# Substitutions in an antibody Fv against a biotin carboxyl carrier protein

The target was the biotin carboxyl carrier protein subunit of acetyl-CoA carboxylase from Peptoniphilaceae.

Target sequence: MILRAPLPGKILRLCFKSGEEVKKGDVLCILESMKMEISISAPIGGVLQWKVDEGAVVMRGEIITAVNPR

Starting Fv, with each chain numbered sequentially: VH: QVQLVQSGAEVKKPGSSVKVSCKASGYTFEYYYISWVRQAPGQGLEYLGIILIELDIANYNEKFKGRVTITADKSTSTAYMELSSLRSEDTAVYYCARGYPGPIGTSLAFDVWGQGTMVTVSS VL: DVVMTQSPLSLPVTLGQPASISCRSSQSLVDSAGNTDLYWFQQRPGQSPRRLIYEASKRDSGVPDRFSGSGSGTDFTLKISRVEAEDVGVYYCMQDLELPYTFGQGTKLEIK

Modelled complex:
């Protein structure tokens, strides 16, 4: 499953490393927009693969990560 | 073509609440934020708060914390501001304005404003 | 909160003459991307505010070139090279570097 930026922002923190398993509801990263910190949570459990680095500026709809079941 | 149209003037008693609407047209409503700004008669502009409509996340000026609620309805492209426990000093014109959200350095504020809604609080 | 201070608060000007409005912020408005998060708005009598200038110096579409913004850091100026009758109104600076957004007190421009 592909996760995309819900709005333009800056990646403040990646809470997991690529290759780690995550559960539904885990906070995967923190996105800053408008001085607000926005938590991006896992919609399903699976193995995480980052497509961005900490500090990246992302546009609306830009791919942030993939979460693949099992 | 981009337009914000607000609800009509209100006369309210102290202690009551008011809810002002702001209907957007001519653009993708959820891609822009809506902010609310007020202006007491003969006075300057005062920021109330903001809503990131895509995520339904609001942030409020702490001066109004606990009295102001900002919401949006994506299905009708309409934002709302509700101010409770009204006082005479809340008499003002209330404006909605849109902006484009982003991280520091990429956001742009208040390019389109509503026509304003006069709220009069009198006993 | 970032405090925005305008001067003068009242500005009577002779038609056709230049006008200059000052805005000072309590902290630098330069963001981490190097942009300056300073705006100027015009409010004509009985109207909603209208954005004139963004990023301290950039004119919005449809804004006459007699309006110019300048400044950096904490000190900013809006200039009108030749005041016209339609320029009567109140001018506000605003910052969006930090929440809450804050405005200057306004400068009322009048024709004397």
């Amino acid at each position: 499953m592909i996760l995309r930026a819900p709005l333009p922002g800056k990646i403040l923190r990646l809470c997991f490393k690529s290759g780690e398993e995550v559960k539904k509801g885990d906070v995967l990263c923190i996105l800053e927009s408008m001085k607000m910190e926005i938590s991006i949570s896992a919609p399903i459990g699976g193995v995480l693969q980052w497509k961005v680095d900490e500090g990246a500026v992302v546009m609306r709809g830009e791919i942030i990560t993939a979460v693949n079941p099992r | 073509q981009v337009q914000l149209v607000q609800s009509g003037a209100e006369v309210k008693k102290p202690g009551s609440s008011v809810k002002v609407s702001c209907k957007a047209s001519g653009y993708t409503f959820e891609y822009y934020y809506i902010s609310w700004v007020r202006q007491a008669p003969g006075q300057g502009l005062e920021y109330l708060g903001i809503i990131l409509i895509e995520l339904d996340i609001a942030n409020y000026n702490e001066k109004f914390k606990g009295r102001v609620t900002i919401t949006a309805d994506k299905s009708t492209s309409t934002a709302y501001m509700e101010l409770s426990s009204l006082r005479s000093e809340d008499t003002a014109v209330y404006y909605c304005a849109r902006g484009y959200p982003g991280p520091i350095g990429t956001s742009l504020a208040f390019d389109v404003w509503g026509q304003g809604t006069m709220v009069t609080v009198s006993s | 909160d970032v405090v925005m201070t305008q001067s003068p608060l009242s500005l009577p000007v002779t038609l056709g003459q230049p006008a200059s409005i000052s805005c000072r912020s309590s902290q630098s408005l330069v963001d981490s991307a190097g942009n300056t998060d300073l705006y100027w708005f015009q409010q004509r009598p009985g109207q909603s505010p209208r954005r004139l200038i963004y990023e301290a110096s950039k004119r919005d579409s449809g804004v006459p070139d007699r309006f110019s913004g300048s400044g950096s850091g904490t000190d900013f100026t809006l200039k009108i090279s030749r005041v016209e009758a339609e320029d009567v109104g109140v001018y506000y600076c605003m910052q969006d570097l930090e929440l809450p957004y804050t405005f200057g007190q306004g400068t009322k421009l009048e024709i004397k």

Every structure and binding outcome here came from prediction, not measurement.

1. Heavy Y31D, L52V, D56G and P103G on the binder: predicted binding went down against the starting design, which remained the reference. The substitutions removed hydrophobic surface and put flexible glycines in CDR-H2 and CDR-H3. Neither design could be placed reliably on the target, so no contacts explained the drop.

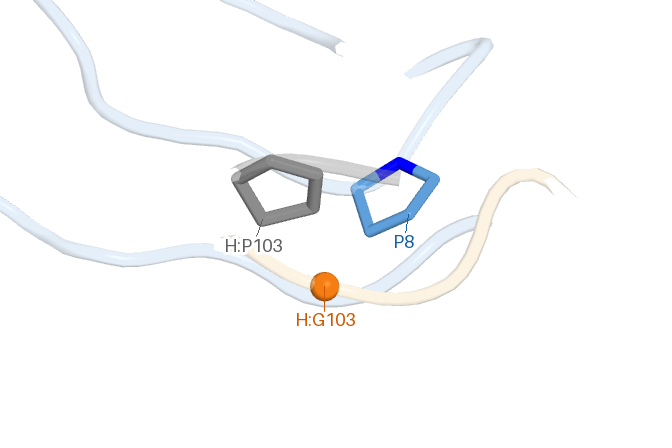
Heavy P103G near target P8, with the old binder laid onto the new pose, the old side chain gray, the new one orange and the target's residues blue. These views use one predicted model apiece and draw its polar contacts as dashes; some don't hold up in repeat predictions, and the text doesn't count them.

2. With heavy P101Y and S107R in place, the target was predicted to be engaged less well than by the reference. CDR-H3 exchanged a rigid proline for an aromatic ring, and a small serine for a long, positive side chain. The binding mode stayed uncertain, leaving the cause open, and neither substitution was kept.

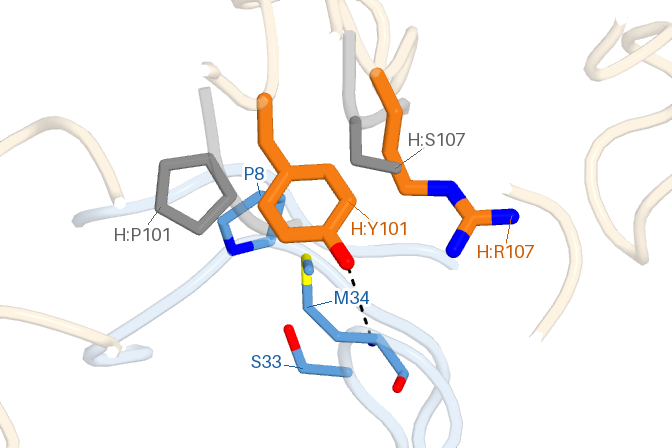
Heavy P101Y and S107R near target P8, S33 and M34, with the old binder laid onto the new pose.

3. Given heavy L52A, I57K, G102Q and P103V, affinity was expected to decrease. CDR-H2 became less hydrophobic, while CDR-H3 lost a glycine and a proline, residues that often shape turns. Again there was no dependable model of the complex to interpret, and the starting design stayed the reference.

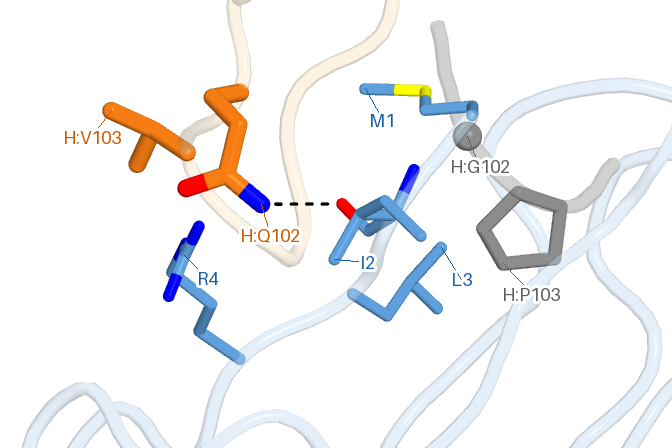
Heavy P103V and G102Q near target M1, I2, L3 and R4, with the old binder laid onto the new pose.

4. For heavy Y31W and light N35K, the computed call was better. Unlike the reference, this mutant took up a well-defined position on the target. Heavy W31 in CDR-H1 lay against target R60 and hydrogen-bonded to it through the tryptophan's backbone, while light K35 in CDR-L1 made no lasting contact. A broad aromatic ring suits arginine, but the gain could not be assigned to either substitution alone. The mutant became the reference.

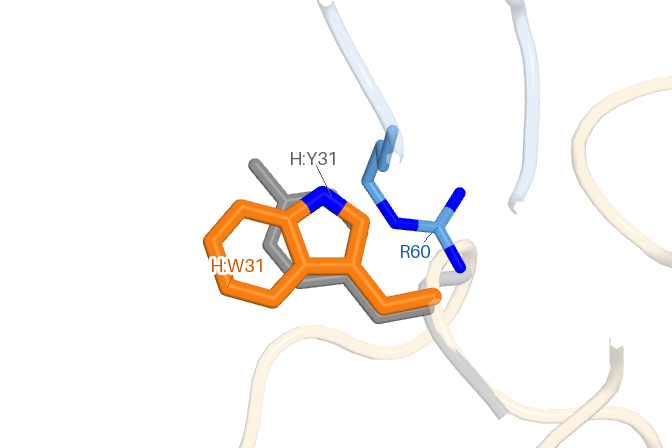
Heavy Y31W beside target R60.

5. Heavy E30S and I104Y were evaluated next, and the result was a far looser predicted binder than the reference. Heavy E30 had made no consistent contact, but heavy I104 in CDR-H3 had rested against target E32 and K35, with a backbone hydrogen bond to target E32. The mutant had no reliable placement and was dropped. Tyrosine may have fitted poorly in that arrangement, or heavy E30 may have mattered indirectly.

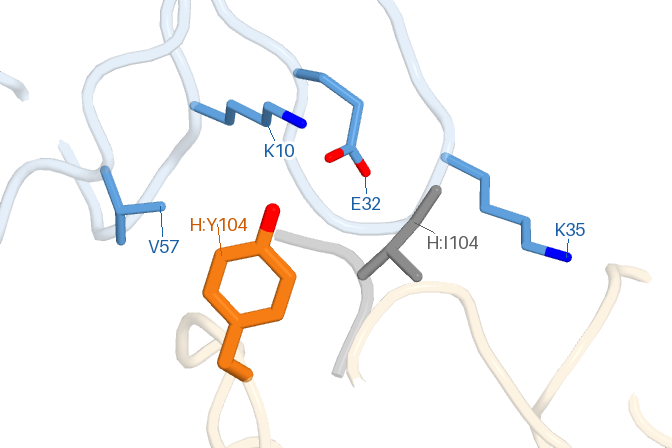
Heavy I104Y near target K10, E32, K35 and V57, with the mutant laid onto the earlier design's pose.

6. Heavy L52A, Y100D, S107D and L108Y were expected to strengthen the complex greatly. Heavy L52 had packed against target L7, M34 and M36, heavy Y100 against target P8, and heavy S107 against target M34; heavy L108 had no regular partner. All the new side chains only grazed the target, but the binder shifted. Heavy Y33 gained packing against target L7 and hydrogen bonds to the side chain and backbone of target S33. Meanwhile, heavy G102 lost its backbone hydrogen bond to target M34, and heavy P103 its packing against target P8 and G9. The benefit plausibly came from this reseating, and all four substitutions entered the reference.

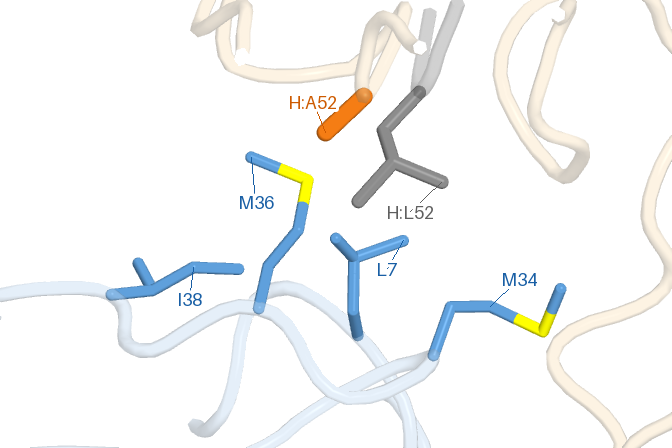
Heavy L52A among target L7, M34, M36 and I38.

7. Heavy W31Y, Y33E, L55I and Y108Q on the binder: predicted binding fell far below the reference. Heavy Y33 had nestled among target L7, S33, M34 and M36, and heavy L55 against target P6, L7 and I38. Heavy W31 had held target R60, and heavy Y108 had brushed target M34. No trustworthy pose survived, and the mutant was discarded. Putting a charged glutamate in the largely hydrophobic site of heavy Y33 was a likely cause, though it was not tested alone.

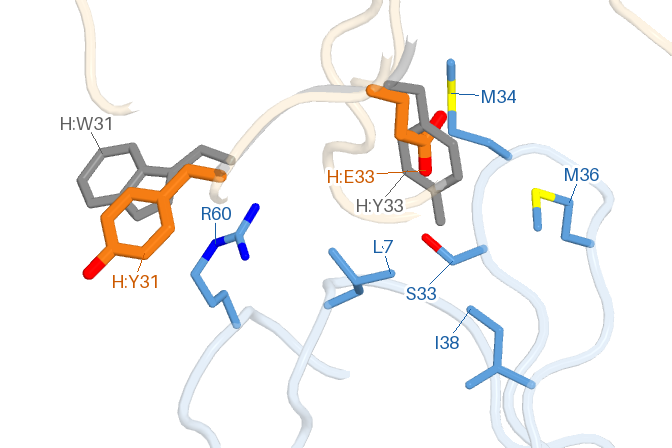
Heavy Y33E and W31Y with target L7, S33, M34, M36, I38 and R60.

8. With heavy A58F and P101T in place, modelled engagement was far worse than for the reference. Heavy P101 had packed against target P8 and M34, whereas heavy A58 only just reached target M36. The mutant could not be positioned with confidence and was not kept. Losing proline may have loosened CDR-H3, and the much larger phenylalanine may have disturbed CDR-H2.

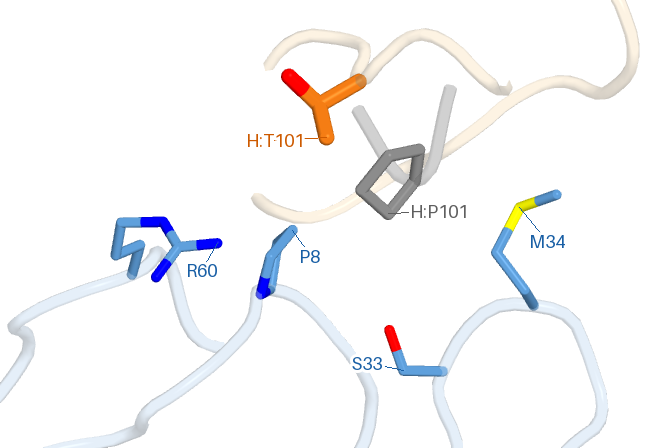
Heavy P101T near target P8, S33, M34 and R60.

9. Given heavy D107Y and light L97F, affinity was expected to decrease sharply. Heavy D107 had lightly touched target M34 and K35, and light L97 in CDR-L3 had skimmed the same lysine. With aromatic rings at both positions, the pose became uncertain. Added bulk or the loss of negative charge near the lysine could have been responsible. The reference stood.

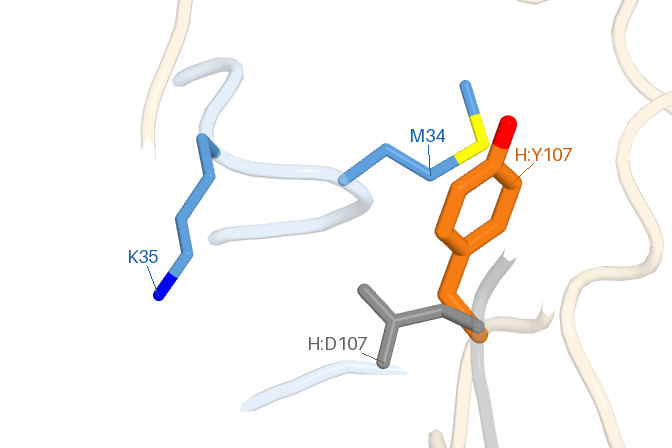
Heavy D107Y beside target M34 and K35.

10. For heavy I104Y and light A33M, the computed call was better. Heavy I104 had lain against target G9, K10 and V57; the tyrosine met target M59 instead. Light M33 reached target V57, where alanine had made no stable contact. Heavy I50 and D107 gained packing against target M34, and light L99 against target K35, while packing of heavy P103 with target M59 and of light D31 with target K35 was lost. Heavy I104Y had also appeared in mutant 5, so its effect probably depended on the pose or its companion substitution. This mutant became the reference.

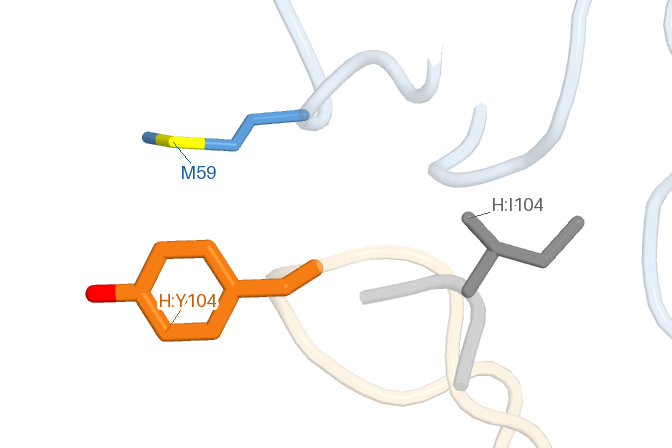
Heavy I104Y beside target M59, with the old binder laid onto the new pose.

11. Heavy I57K, G102Q and D107N were evaluated with light K58N, giving a looser predicted binder than the reference. Heavy N107 still packed against target M34, but lacked the aspartate's hydrogen bond to that residue's backbone and its salt bridge to target K35. Heavy K57 kept contact with target M36 and added target I38, heavy Q102 still only grazed target P8, and light position 58 remained out of contact. Light L97 gained a backbone hydrogen bond to target K35. The missing charge pair was the most direct reading of the drop, and nothing was carried forward.

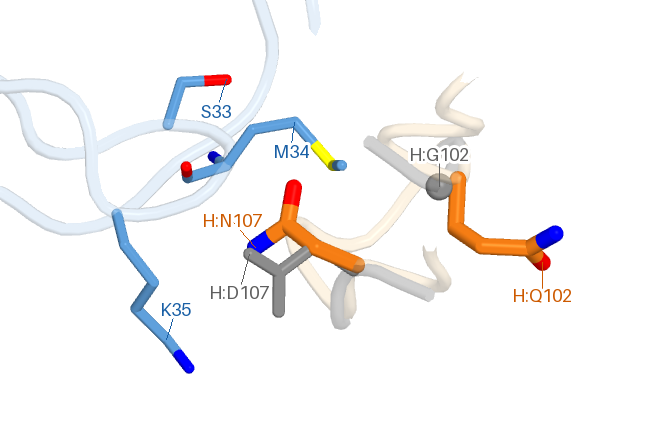
Heavy D107N and G102Q near target S33, M34 and K35.

12. Heavy D56G and P103S were expected to strengthen the complex. Heavy position 56 had no persistent contact before or after, and heavy S103 skimmed target P8, M59 and R60 as the proline had. Elsewhere, light D31 regained its packing against target K35. Contacts at the substituted positions did not explain the gain, though altered loop flexibility may have contributed. Both substitutions joined the reference.

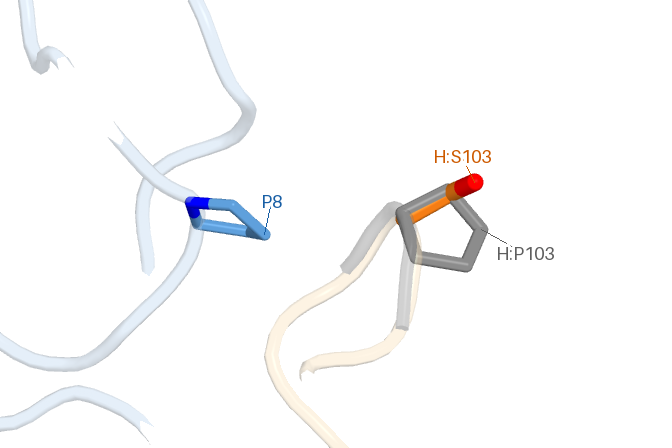
Heavy P103S beside target P8.

13. Heavy D107M and light D96W on the binder: predicted binding dropped steeply against the reference. The methionine packed against target P8 and M34 but could not keep the salt bridge to target K35. The tryptophan lay against that lysine without the backbone hydrogen bond light D96 had made. Heavy W31 also lost its hydrogen bond to target R60, and heavy E54 and P101 lost packing against target L7 and M34, respectively. Hydrophobic contact seemed a poor replacement for the lysine's polar partners, and the mutant was set aside.

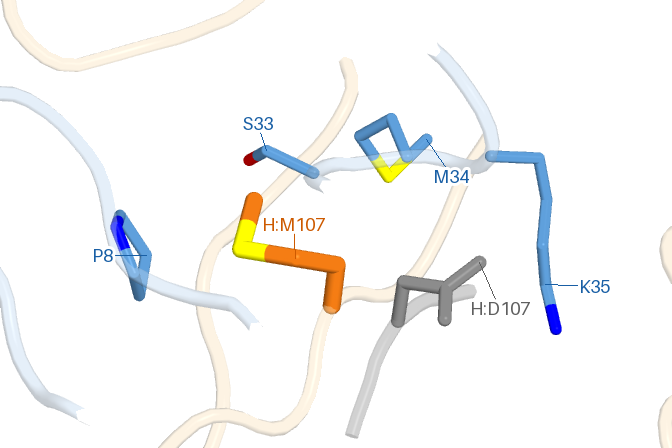
Heavy D107M with target P8, S33, M34 and K35.

14. With heavy Y33Q and D100E in place, the target was predicted to be engaged far less well than by the reference. Heavy D100 had made only glancing contact with target M34, while heavy Y33 had supplied both broad packing and hydrogen bonds to target S33. As in mutant 7, no credible pose remained. The repeat suggested that a flexible polar side chain could not replace this ring, although both mutants carried other substitutions. The reference was unchanged.

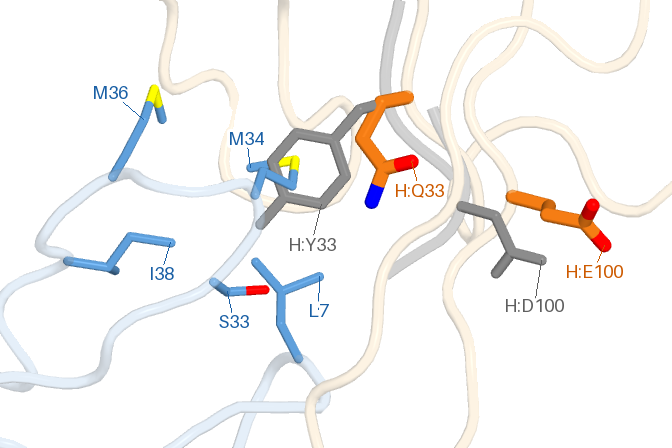
Heavy Y33Q and D100E among target L7, S33, M34, M36 and I38.

15. Given heavy W31Y and light S32E, affinity was expected to stay about the same. Tyrosine preserved the packing and backbone hydrogen bond with target R60, suggesting that either ring could serve. Light S32 had merely brushed target K10 and E32, whereas the glutamate formed a salt bridge to target K10. However, light D31 lost its packing and salt bridge with target K35, and light M33 its packing against target V57. Gains and losses may have cancelled, and the reference was retained.

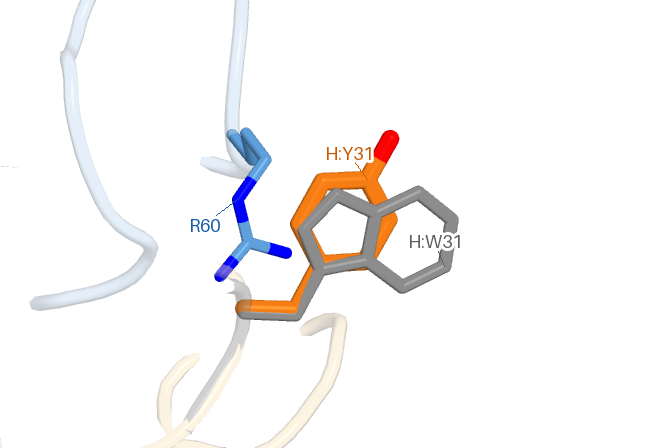
Heavy W31Y beside target R60.

16. For heavy S103V and light M33S, the computed call was worse. Valine made the same faint contacts with target P8, M59 and R60 as the serine it replaced. Light S33 only grazed target K10, giving up the methionine's packing against target V57. Loss of that hydrophobic reach was a plausible cause, though an effect of valine on CDR-H3 could not be excluded. Neither substitution was kept.

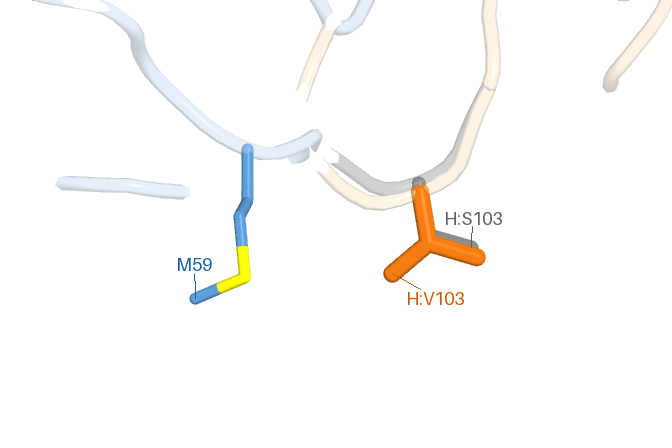
Heavy S103V beside target M59.

17. Light D31Y and D96Y were evaluated together, and the result was a looser predicted binder than the reference. Light Y31 kept packing against target K35 and hydrogen-bonded to target E32, but forfeited the salt bridge to the lysine. Light Y96 retained the backbone hydrogen bond to target K35 and added packing against target M34 and K35. Light Y101 also settled against the lysine, while heavy D107 lost its salt bridge, and heavy I50 and light M33 lost packing against target M34 and V57, respectively. The new contacts apparently did not repay the lost charge pairing, and the reference stayed.

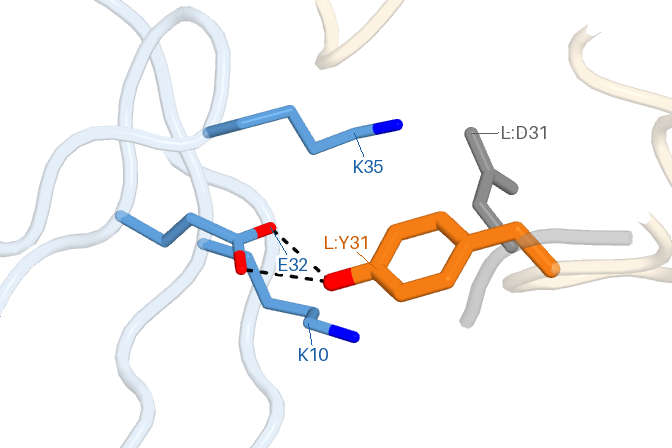
Light D31Y near target K10, E32 and K35.

18. Heavy A58F and light D37Q were expected to weaken the complex greatly. Light D37 in CDR-L1 had formed a salt bridge to target K35, which neutral glutamine scarcely touched. Heavy F58, like alanine, only brushed target M36. Other contacts rearranged: among them, light D96 gained a salt bridge to target K35, while heavy E54, heavy P101 and light D31 lost packing. Removing the charge was a reasonable suspect, but heavy A58F had also accompanied the large drop in mutant 8, so either could have been responsible. The mutant was not kept.

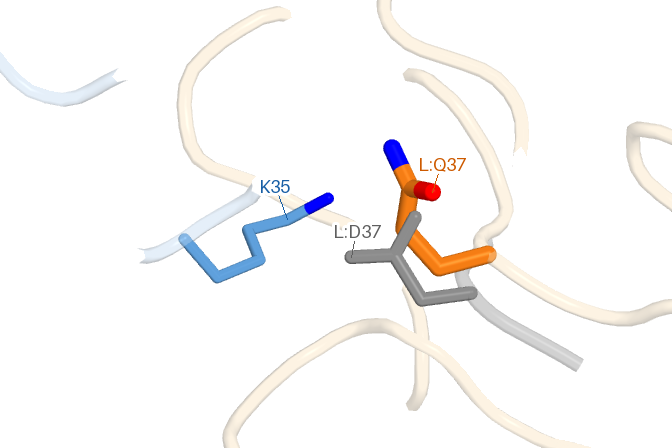
Light D37Q beside target K35.

The best design overall was mutant 12, which had a confidently modelled interface and far better predicted binding than the start. It carried heavy Y31W, L52A, D56G, Y100D, P103S, I104Y, S107D and L108Y, with light A33M and N35K.

Final sequence: VH: QVQLVQSGAEVKKPGSSVKVSCKASGYTFEWYYISWVRQAPGQGLEYLGIIAIELGIANYNEKFKGRVTITADKSTSTAYMELSSLRSEDTAVYYCARGDPGSYGTDYAFDVWGQGTMVTVSS VL: DVVMTQSPLSLPVTLGQPASISCRSSQSLVDSMGKTDLYWFQQRPGQSPRRLIYEASKRDSGVPDRFSGSGSGTDFTLKISRVEAEDVGVYYCMQDLELPYTFGQGTKLEIK

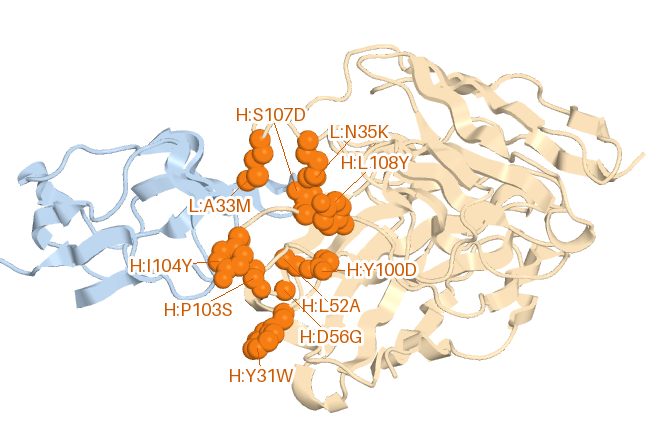
The whole final complex, with the target pale blue, the binder pale orange and the side chains that differ from the start as orange spheres.

The predictions favored a binder that covered the target's hydrophobic surface and surrounded target K35 with acidic partners. On the hydrophobic side, they favored tyrosine at heavy 33, which packed against target L7, M34 and M36 while hydrogen-bonding to target S33. Nonpolar heavy I50, L55, I57 and P101 extended that cover, reaching target P6, P8 and I38 as well. Around target K35, they favored aspartates at heavy 107, light 31 and light 37 for salt bridges, with a backbone hydrogen bond from light D96 and packing from light L99. At the edges, they favored an aromatic ring at heavy 31 for target R60, methionine at light 33 for target V57 and, in the final pose, tyrosine at heavy 104 for target M59.

Because substitutions always came in groups, these preferences remained inferences. The predictions argued against replacing heavy Y33 with a flexible polar or charged residue, removing the proline at heavy 101, or putting a bulky ring at heavy 58. Most consistently, they disfavored trading the aspartates around target K35 for neutral side chains, even ones that added packing.